# Nanobody mutations at the BRCT domain of a DNA ligase

The target was the BRCT domain of DNA ligase from Nautilia profundicola. The site combined helical surfaces with loop residues near both ends of the domain, presenting nonpolar patches, charged side chains and accessible backbone.

Target sequence: VQKTPFTGKTVVLTGTMSKPRSEIKKMLEDMGAKVSSSVSKKTDFVIYGEDAGSKYDKAKKLGVNLLSEDDMWKMLKEGK

Starting nanobody (VHH, 112 residues): EVQLVESGGGLVQAGGSLRLSCVASGITISNAFMAWYRQPPGNERDWVATIYKSLPLYADSVKGRFTVSRDNAKNTLYLQMNSLEPEDTATYYCWDYANDIWGQGTLVTVSS

Structure prediction before any mutation:
């Protein structure tokens, strides 16, 4: 698998996003990410949309990087 | 030595088309995360399009007019530019994410 910004990253999606989360999940997995249903200390990013709930709070508590949906799209598009 | 070399730029009238090429040497770009950027005269380099495997993403300003593609056999990335506008005038660069390598750029000038 060629290297992408998400290769080898474990990510969690939370909240309401601009596209169905299943579509975003598939795209992230195609980019080499592992999309998990729960937040842990091993999670690289919690990607949040509107009305993010307990997973957002858990990320803050565990010190896991929070990435807005807009930031996620920038990484997917621009590699930054 | 890893190199990316862009070509295909030139002067074209508004409404016209150009196809840019980016030939890679020293690396294989099959399925690679690659992007096209452009730098209008006197401005910052702007993202244009990305391709990973066969999945393209486009800037809103070019969506529906530009198509990024790749020929794995020729180790070449393409940008097909249709319905060109004067605002598309820029030096166009290809970029390889994995190696953080840029080409030298190819100038596209769109006249009204």
């Amino acid at each position: 698998v060629q290297k992408t910004p998400f290769t080898g990253k474990t990510v969690v999606l939370t909240g309401t996003m601009s596209k169905p989360r299943s579509e975003i999940k598939k795209m992230l997995e195609d980019m080499g990410a592992k999309v998990s249903s729960s937040v842990s200390k091993k999670t690289d990013f919690v990607i949040y949309g509107e009305d993010a709930g307990s997973k957002y709070d858990k990320a803050k508590k565990l010190g896991v990087n929070l990435l807005s949906e807009d930031d996620m799209w920038k990484m997917l598009k621009e590699g930054k | 030595e890893v190199q990316l070399v862009e070509s295909g730029g030139g002067l074209v009238q508004a409404g016209g088309s150009l196809r840019l090429s980016c030939v890679a040497s020293g690396i294989t770009i099959s399925n690679a995360f690659m992007a096209w950027y452009r730098q209008p005269p006197g401005n910052e380099r702007d993202w244009v399009a990305t391709i990973y495997k066969s999945l393209p993403l486009y800037a809103d300003s070019v969506k529906g007019r530009f198509t990024v593609s790749r020929d794995n056999a020729k180790n070449t990335l393409y940008l097909q530019m249709n319905s060109l506008e004067p605002e598309d005038t820029a030096t166009y660069y290809c970029w390889d994410y994995a190696n953080d390598i840029w080409g030298q750029g190819t100038l596209v000038t769109v006249s009204s």

Residues are numbered sequentially along each chain, without an antibody numbering scheme. All structures and effects described here were computed, and none was measured. Each design was built on and compared with the running best, initially the starting nanobody.

## 1. Positions 52, 55 and 97

The first design had threonine in place of Tyr52, arginine in place of Leu55 and histidine in place of Tyr97. In CDR2, Tyr52 had rested on target Thr4, Asp30 and Met31, while Leu55 grazed Met31. In CDR3, Tyr97 had covered target Lys3, Thr4, Pro5 and Gly79. The mutations were predicted to diminish binding sharply, leaving no reliable pose. Shrinking both aromatic side chains may have removed needed surface.

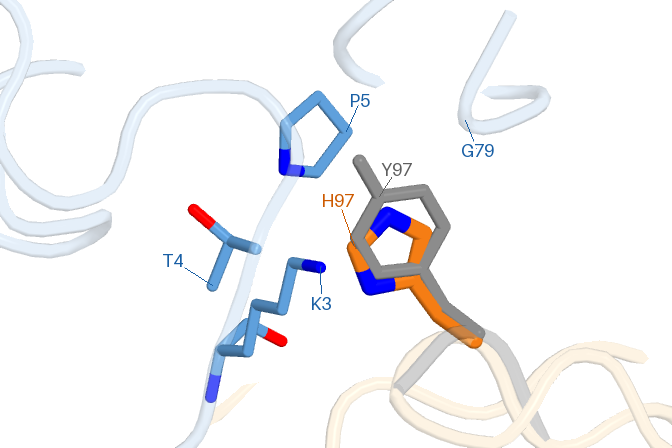
Histidine in place of Tyr97, laid onto the earlier pose near target Lys3, Thr4, Pro5 and Gly79, with the old side chain gray, the new one orange and target residues blue. Only one of the repeated predictions is pictured each time, with dashes for its possible hydrogen bonds; the text counts only contacts that most of the models share.

## 2. Position 57

This design carried tryptophan in place of Leu57, a CDR2 residue that lay against target Leu76 and Lys77. The complex was predicted to be greatly destabilized. With no dependable pose to inspect, the cause remained unclear.

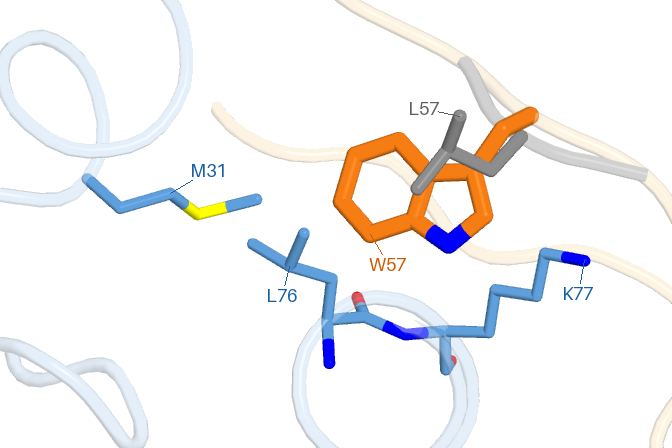
Tryptophan in place of Leu57, overlaid on the earlier pose near target Met31, Leu76 and Lys77.

## 3. Position 52

The sole mutation was glutamine in place of Tyr52, whose ring met target Thr4, Asp30 and Met31. It was predicted to diminish binding severely, and the nanobody's placement became uncertain. A flexible amide was probably a poor substitute for a flat ring.

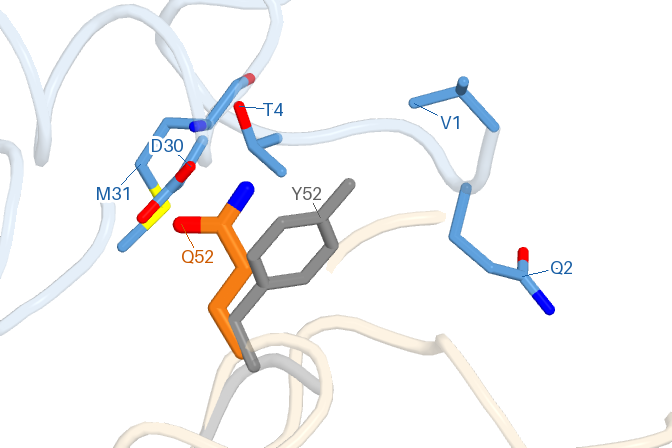
Glutamine in place of Tyr52, overlaid on the earlier pose near target Thr4, Asp30 and Met31.

## 4. Positions 33, 52 and 55

Tyrosine in place of Phe33 accompanied isoleucine in place of Tyr52 and valine in place of Leu55. Phe33, in CDR1, had nestled against target Thr4, Pro5, Met31 and Gly79, and both CDR2 residues had also reached Met31. Together they were predicted to destabilize the complex substantially, and no convincing pose emerged. Losing the ring at 52 was again a plausible cause, though not an isolated one.

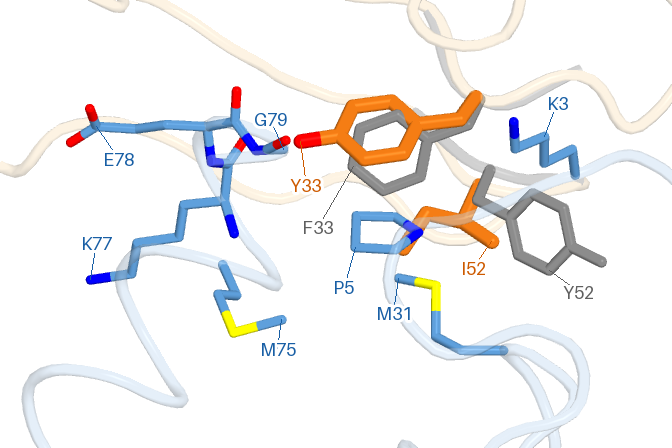
Tyrosine in place of Phe33 and isoleucine in place of Tyr52, overlaid on the earlier pose near target Pro5, Met31 and Gly79.

## 5. Positions 30, 33 and 52

Here the nanobody had threonine in place of Ser30, tyrosine in place of Phe33 and histidine in place of Tyr52. Ser30, in CDR1, had made a backbone hydrogen bond to target Gln2, and the two rings had shared Thr4 and Met31. The combination was predicted to boost binding and became the running best.

Tyr33 kept the phenylalanine's packing and added hydrogen bonds to the backbone of target Met75, Leu76 and Gly79. His52 retained Thr4 and Met31 but lost Asp30, and Thr30 only brushed Gln2. The new hydroxyl at 33 was a likely contributor, although no design tested it alone.

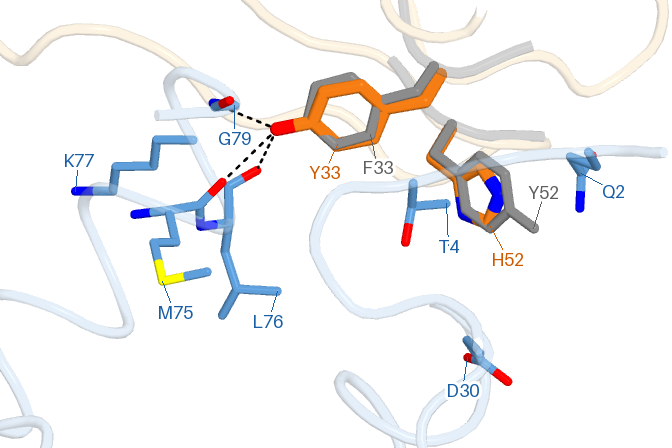
Tyrosine in place of Phe33 and histidine in place of Tyr52, with target Thr4, Asp30, Met75, Leu76 and Gly79.

## 6. Position 57

Tryptophan in place of Leu57, which contacted target Leu76 and Lys77, was tested on the new background. This time it was predicted to stabilize the complex, and it was carried forward.

Trp57 kept those contacts and reached target Met27, a natural partner for a broad indole. Binder Tyr33 traded its backbone hydrogen bond with Met75 for one with Lys77, while binder Tyr37 and Ala98 gained packing on target Lys80 and Lys3, respectively. The contrast with design 2 suggested that tryptophan's value depended on the residues at 30, 33 or 52.

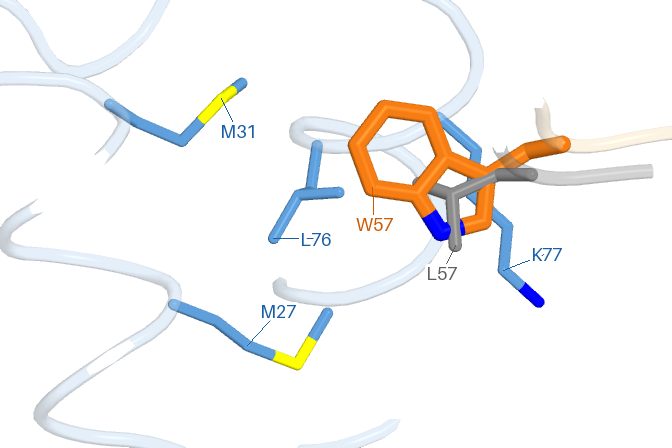
Tryptophan in place of Leu57, with target Met27, Met31, Leu76 and Lys77.

## 7. Positions 33, 96 and 97

The mutations were phenylalanine in place of Tyr33 and glycine in place of both Asp96 and Tyr97. Tyr33 had bonded to the backbone of target Leu76, Lys77 and Gly79, Asp96 had skimmed Gln2, and Tyr97 had covered Lys3 through Pro5 and Gly79. Predicted binding was greatly diminished, with no trustworthy pose. The lost hydroxyl, the lost ring and a floppier CDR3 could each have contributed.

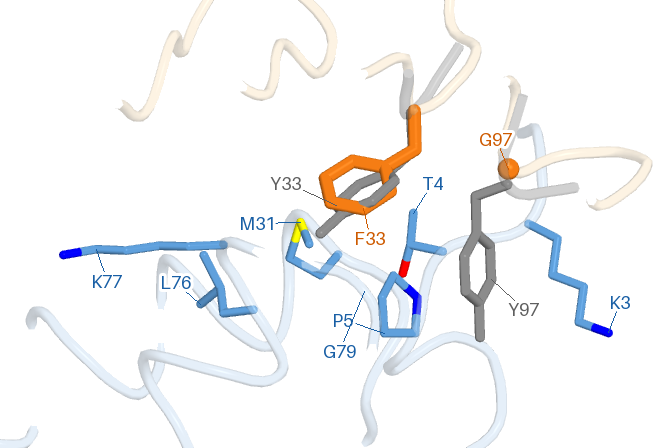
Phenylalanine in place of Tyr33 and glycine in place of Tyr97, overlaid on the earlier pose near target Lys3, Pro5, Leu76 and Gly79.

## 8. Position 97

This design had only threonine in place of Tyr97, the ring over target Lys3, Thr4, Pro5 and Gly79. It was predicted to destabilize the complex severely, and its pose was unresolved. Aromatic rings stack well on proline, and a short side chain probably could not span this patch.

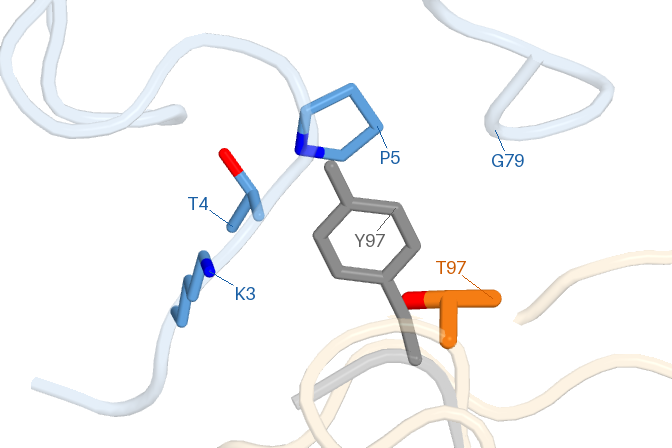
Threonine in place of Tyr97, overlaid on the earlier pose near target Lys3, Thr4, Pro5 and Gly79.

## 9. Positions 33, 50 and 95

Arginine in place of Tyr33 came with tyrosine in place of Thr50 and proline in place of Trp95. Tyr33 and Thr50 (CDR2) had both bonded to the backbone of target Lys77, and Trp95 (CDR3) had leaned on Gly79. The set was predicted to diminish binding drastically and gave no credible pose. Added charge, crowding at 50 or a distorted CDR3 might have been responsible.

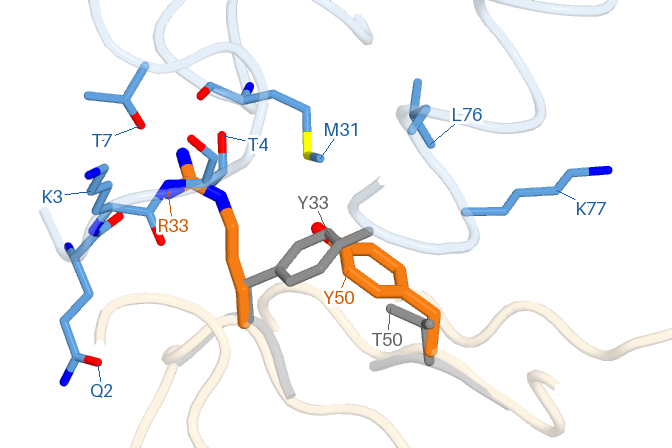
Arginine in place of Tyr33 and tyrosine in place of Thr50, overlaid on the earlier pose near target Thr4, Met31, Leu76 and Lys77.

## 10. Positions 52, 55 and 56

CDR2 received tyrosine in place of His52, tyrosine in place of Leu55 and lysine in place of Pro56. His52 had touched target Thr4 and Met31, and the other two had lacked persistent contacts. A boost in binding was predicted, making this the running best.

Tyr52 regained packing on target Asp30 and bonded to its backbone. Tyr55 lay on Met27 and Asp30 and hydrogen-bonded to the latter, while Lys56 made no lasting contact. Binder Lys53 also bonded to the Asp30 backbone, and Thr30 recovered the bond to Gln2. Tyrosine's ring and hydroxyl plausibly suited this partly nonpolar, partly acidic helix, but individual contributions were not separated.

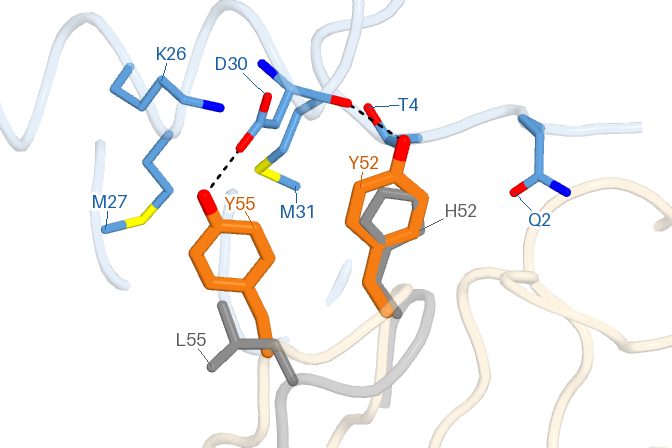
Tyrosine in place of both His52 and Leu55, with target Thr4, Met27, Asp30 and Met31.

## 11. Position 30

The next design had asparagine in place of Thr30, whose backbone bonded to target Gln2. Predicted binding was essentially unchanged, and the running best stood. Asn30 scarcely reached Gln2, suggesting that the bond mattered little.

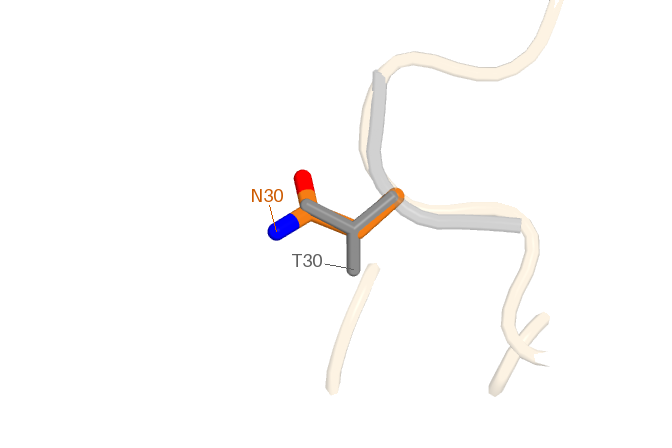
Asparagine in place of Thr30, with no target residue close enough to be drawn.

## 12. Positions 31, 33 and 98

This design combined histidine in place of Asn31, aspartate in place of Tyr33 and glutamate in place of Ala98. Asn31 (CDR1) and Ala98 (CDR3) had only grazed target Gln2 and Lys3, respectively, whereas Tyr33 had both packed and hydrogen-bonded. The prediction was a strongly destabilized complex without a reliable pose. Aspartate was the likeliest cause, since a carboxylate can neither replace a ring nor donate hydrogen bonds to backbone carbonyls.

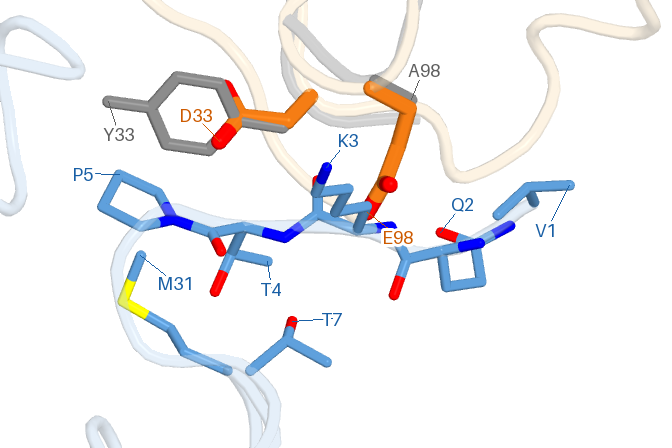
Aspartate in place of Tyr33 and glutamate in place of Ala98, overlaid on the earlier pose near target Lys3, Thr4, Pro5 and Met31.

## 13. Position 50

The single mutation was asparagine in place of Thr50, which bonded to the backbone of target Lys77. It was predicted to diminish binding greatly. Asn50 bonded to the backbone of both Leu76 and Lys77 and packed on Lys77. However, binder Tyr33 lost its bond to Lys77, Tyr37 its packing on Lys80, and Trp95 its packing on Gly79. The larger side chain apparently gained local contacts at its neighbors' expense.

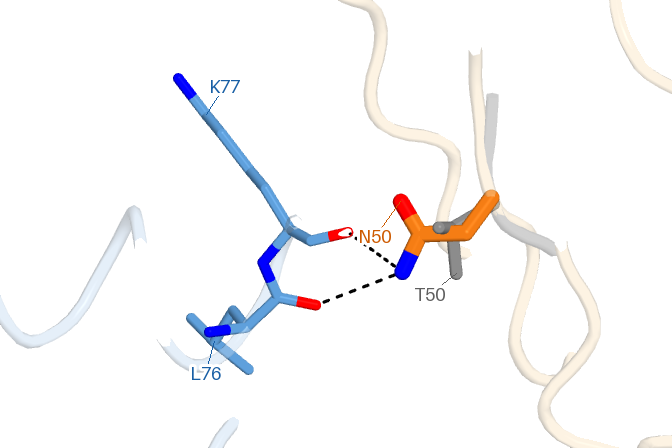
Asparagine in place of Thr50, with target Leu76 and Lys77.

## 14. Position 31

Glutamate in place of Asn31 altered a residue in marginal contact with target Gln2. The modelled complex was about as stable as before, so the mutation was not kept. Glu31 packed on Gln2, a contact probably too peripheral to matter.

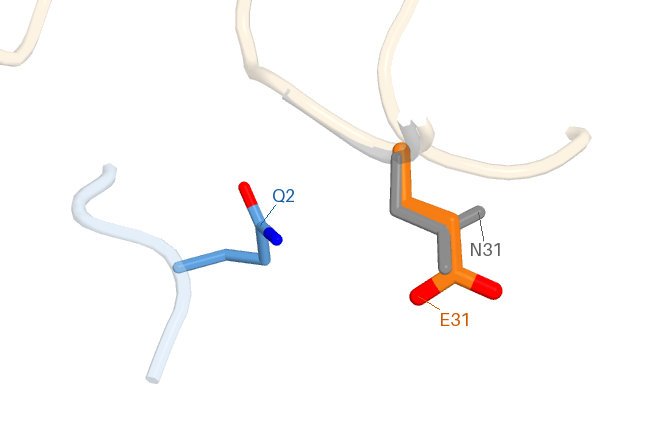
Glutamate in place of Asn31, with target Gln2.

## 15. Position 53

This design carried alanine in place of Lys53, which bonded to the backbone of target Asp30. No appreciable change in binding was predicted, and Lys53 was retained. Ala53 made no persistent contact, while binder Trp57 gained packing on target Met31. The lysine's bond was either dispensable or offset by that packing.

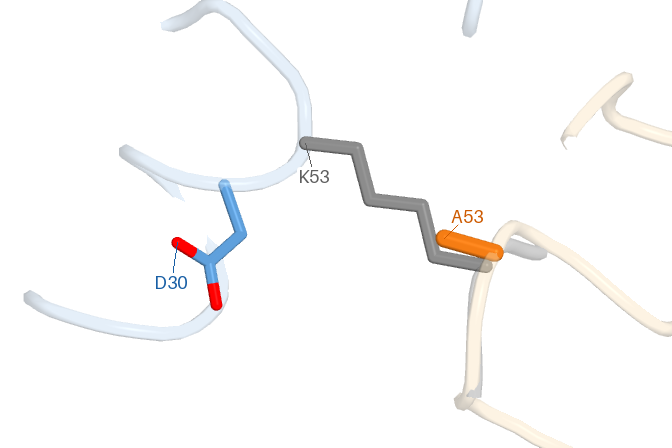
Alanine in place of Lys53, with target Asp30.

## 16. Positions 31, 33 and 55

Valine in place of Asn31 joined glutamate in place of Tyr33 and phenylalanine in place of Tyr55. Asn31 had brushed target Gln2, Tyr33 had bonded to the backbone of Leu76, Lys77 and Gly79, and Tyr55 had bonded to Asp30. These mutations were predicted to destabilize the complex markedly, leaving the pose undetermined. As in design 12, an acid at 33 was the main suspect.

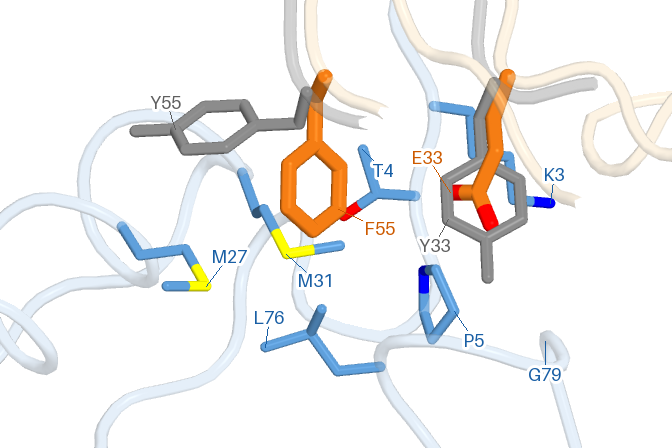
Glutamate in place of Tyr33 and phenylalanine in place of Tyr55, overlaid on the earlier pose near target Pro5, Met27, Met31 and Gly79.

## 17. Positions 31, 50 and 55

The nanobody received proline in place of Asn31, lysine in place of Thr50 and phenylalanine in place of Tyr55. The old residues had, respectively, skimmed target Gln2, bonded to the Lys77 backbone and engaged Met27 and Asp30. Binding was predicted to diminish steeply, and no dependable pose remained. Crowding at 50 would fit design 13, though the proline or the missing hydroxyl could also have mattered.

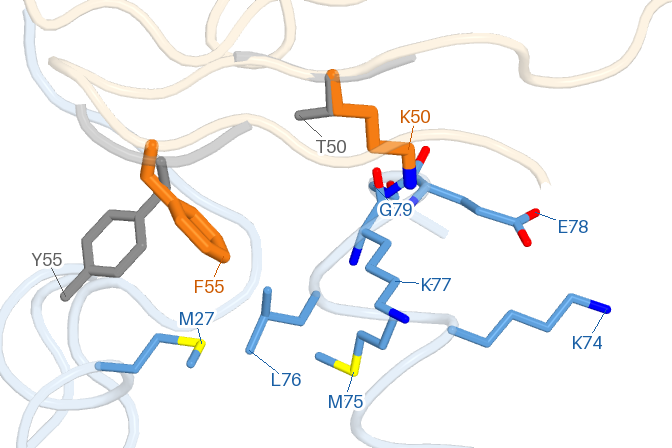
Lysine in place of Thr50 and phenylalanine in place of Tyr55, overlaid on the earlier pose near target Met27, Leu76 and Lys77.

## The final design and the target's preferences

Design 10 was the overall best, with a confidently modelled interface and far stronger predicted binding than the start. It carried the mutations Thr30, Tyr33, Tyr55, Lys56 and Trp57, with Tyr52 restored.

Final sequence: EVQLVESGGGLVQAGGSLRLSCVASGITITNAYMAWYRQPPGNERDWVATIYKSYKWYADSVKGRFTVSRDNAKNTLYLQMNSLEPEDTATYYCWDYANDIWGQGTLVTVSS

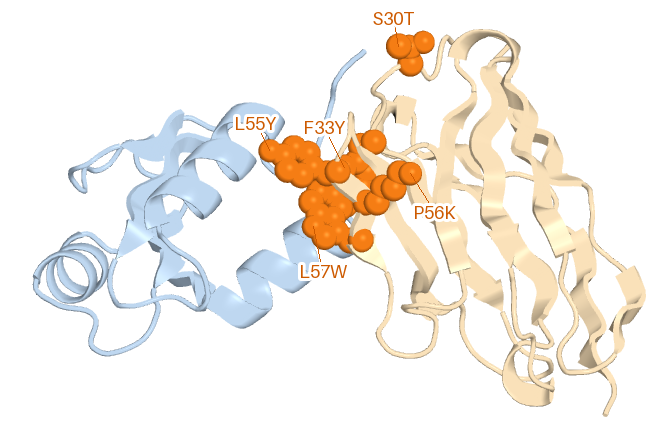
The final complex, with the target pale blue, the binder pale orange and side chains that differ from the start as orange spheres.

The predictions favored aromatic side chains that covered the target's nonpolar patches and hydrogen-bonded to nearby polar groups. Binder Tyr33 was central, packing on target Thr4, Pro5 and Met31 while bonding to the backbone of Leu76, Lys77 and Gly79. Tyr97 covered the Pro5 loop. Position 52 appeared to need a ring, and tyrosines at 52 and 55 together engaged the helix around Asp30. Tryptophan at 57 bridged target Met27 and Leu76, but was favored only in the later background.

Position 50 favored the compact threonine. Framework Tyr37 and Trp47 bonded to the backbone of target Glu78 and Lys77, respectively, and Trp95 rested on Gly79, though none was tested alone. Positions 30, 31 and 53 tolerated the single mutations tried. The predictions argued against shrinking 97, removing the ring at 52 or enlarging 50 and, from combined mutations only, against a charge at 33.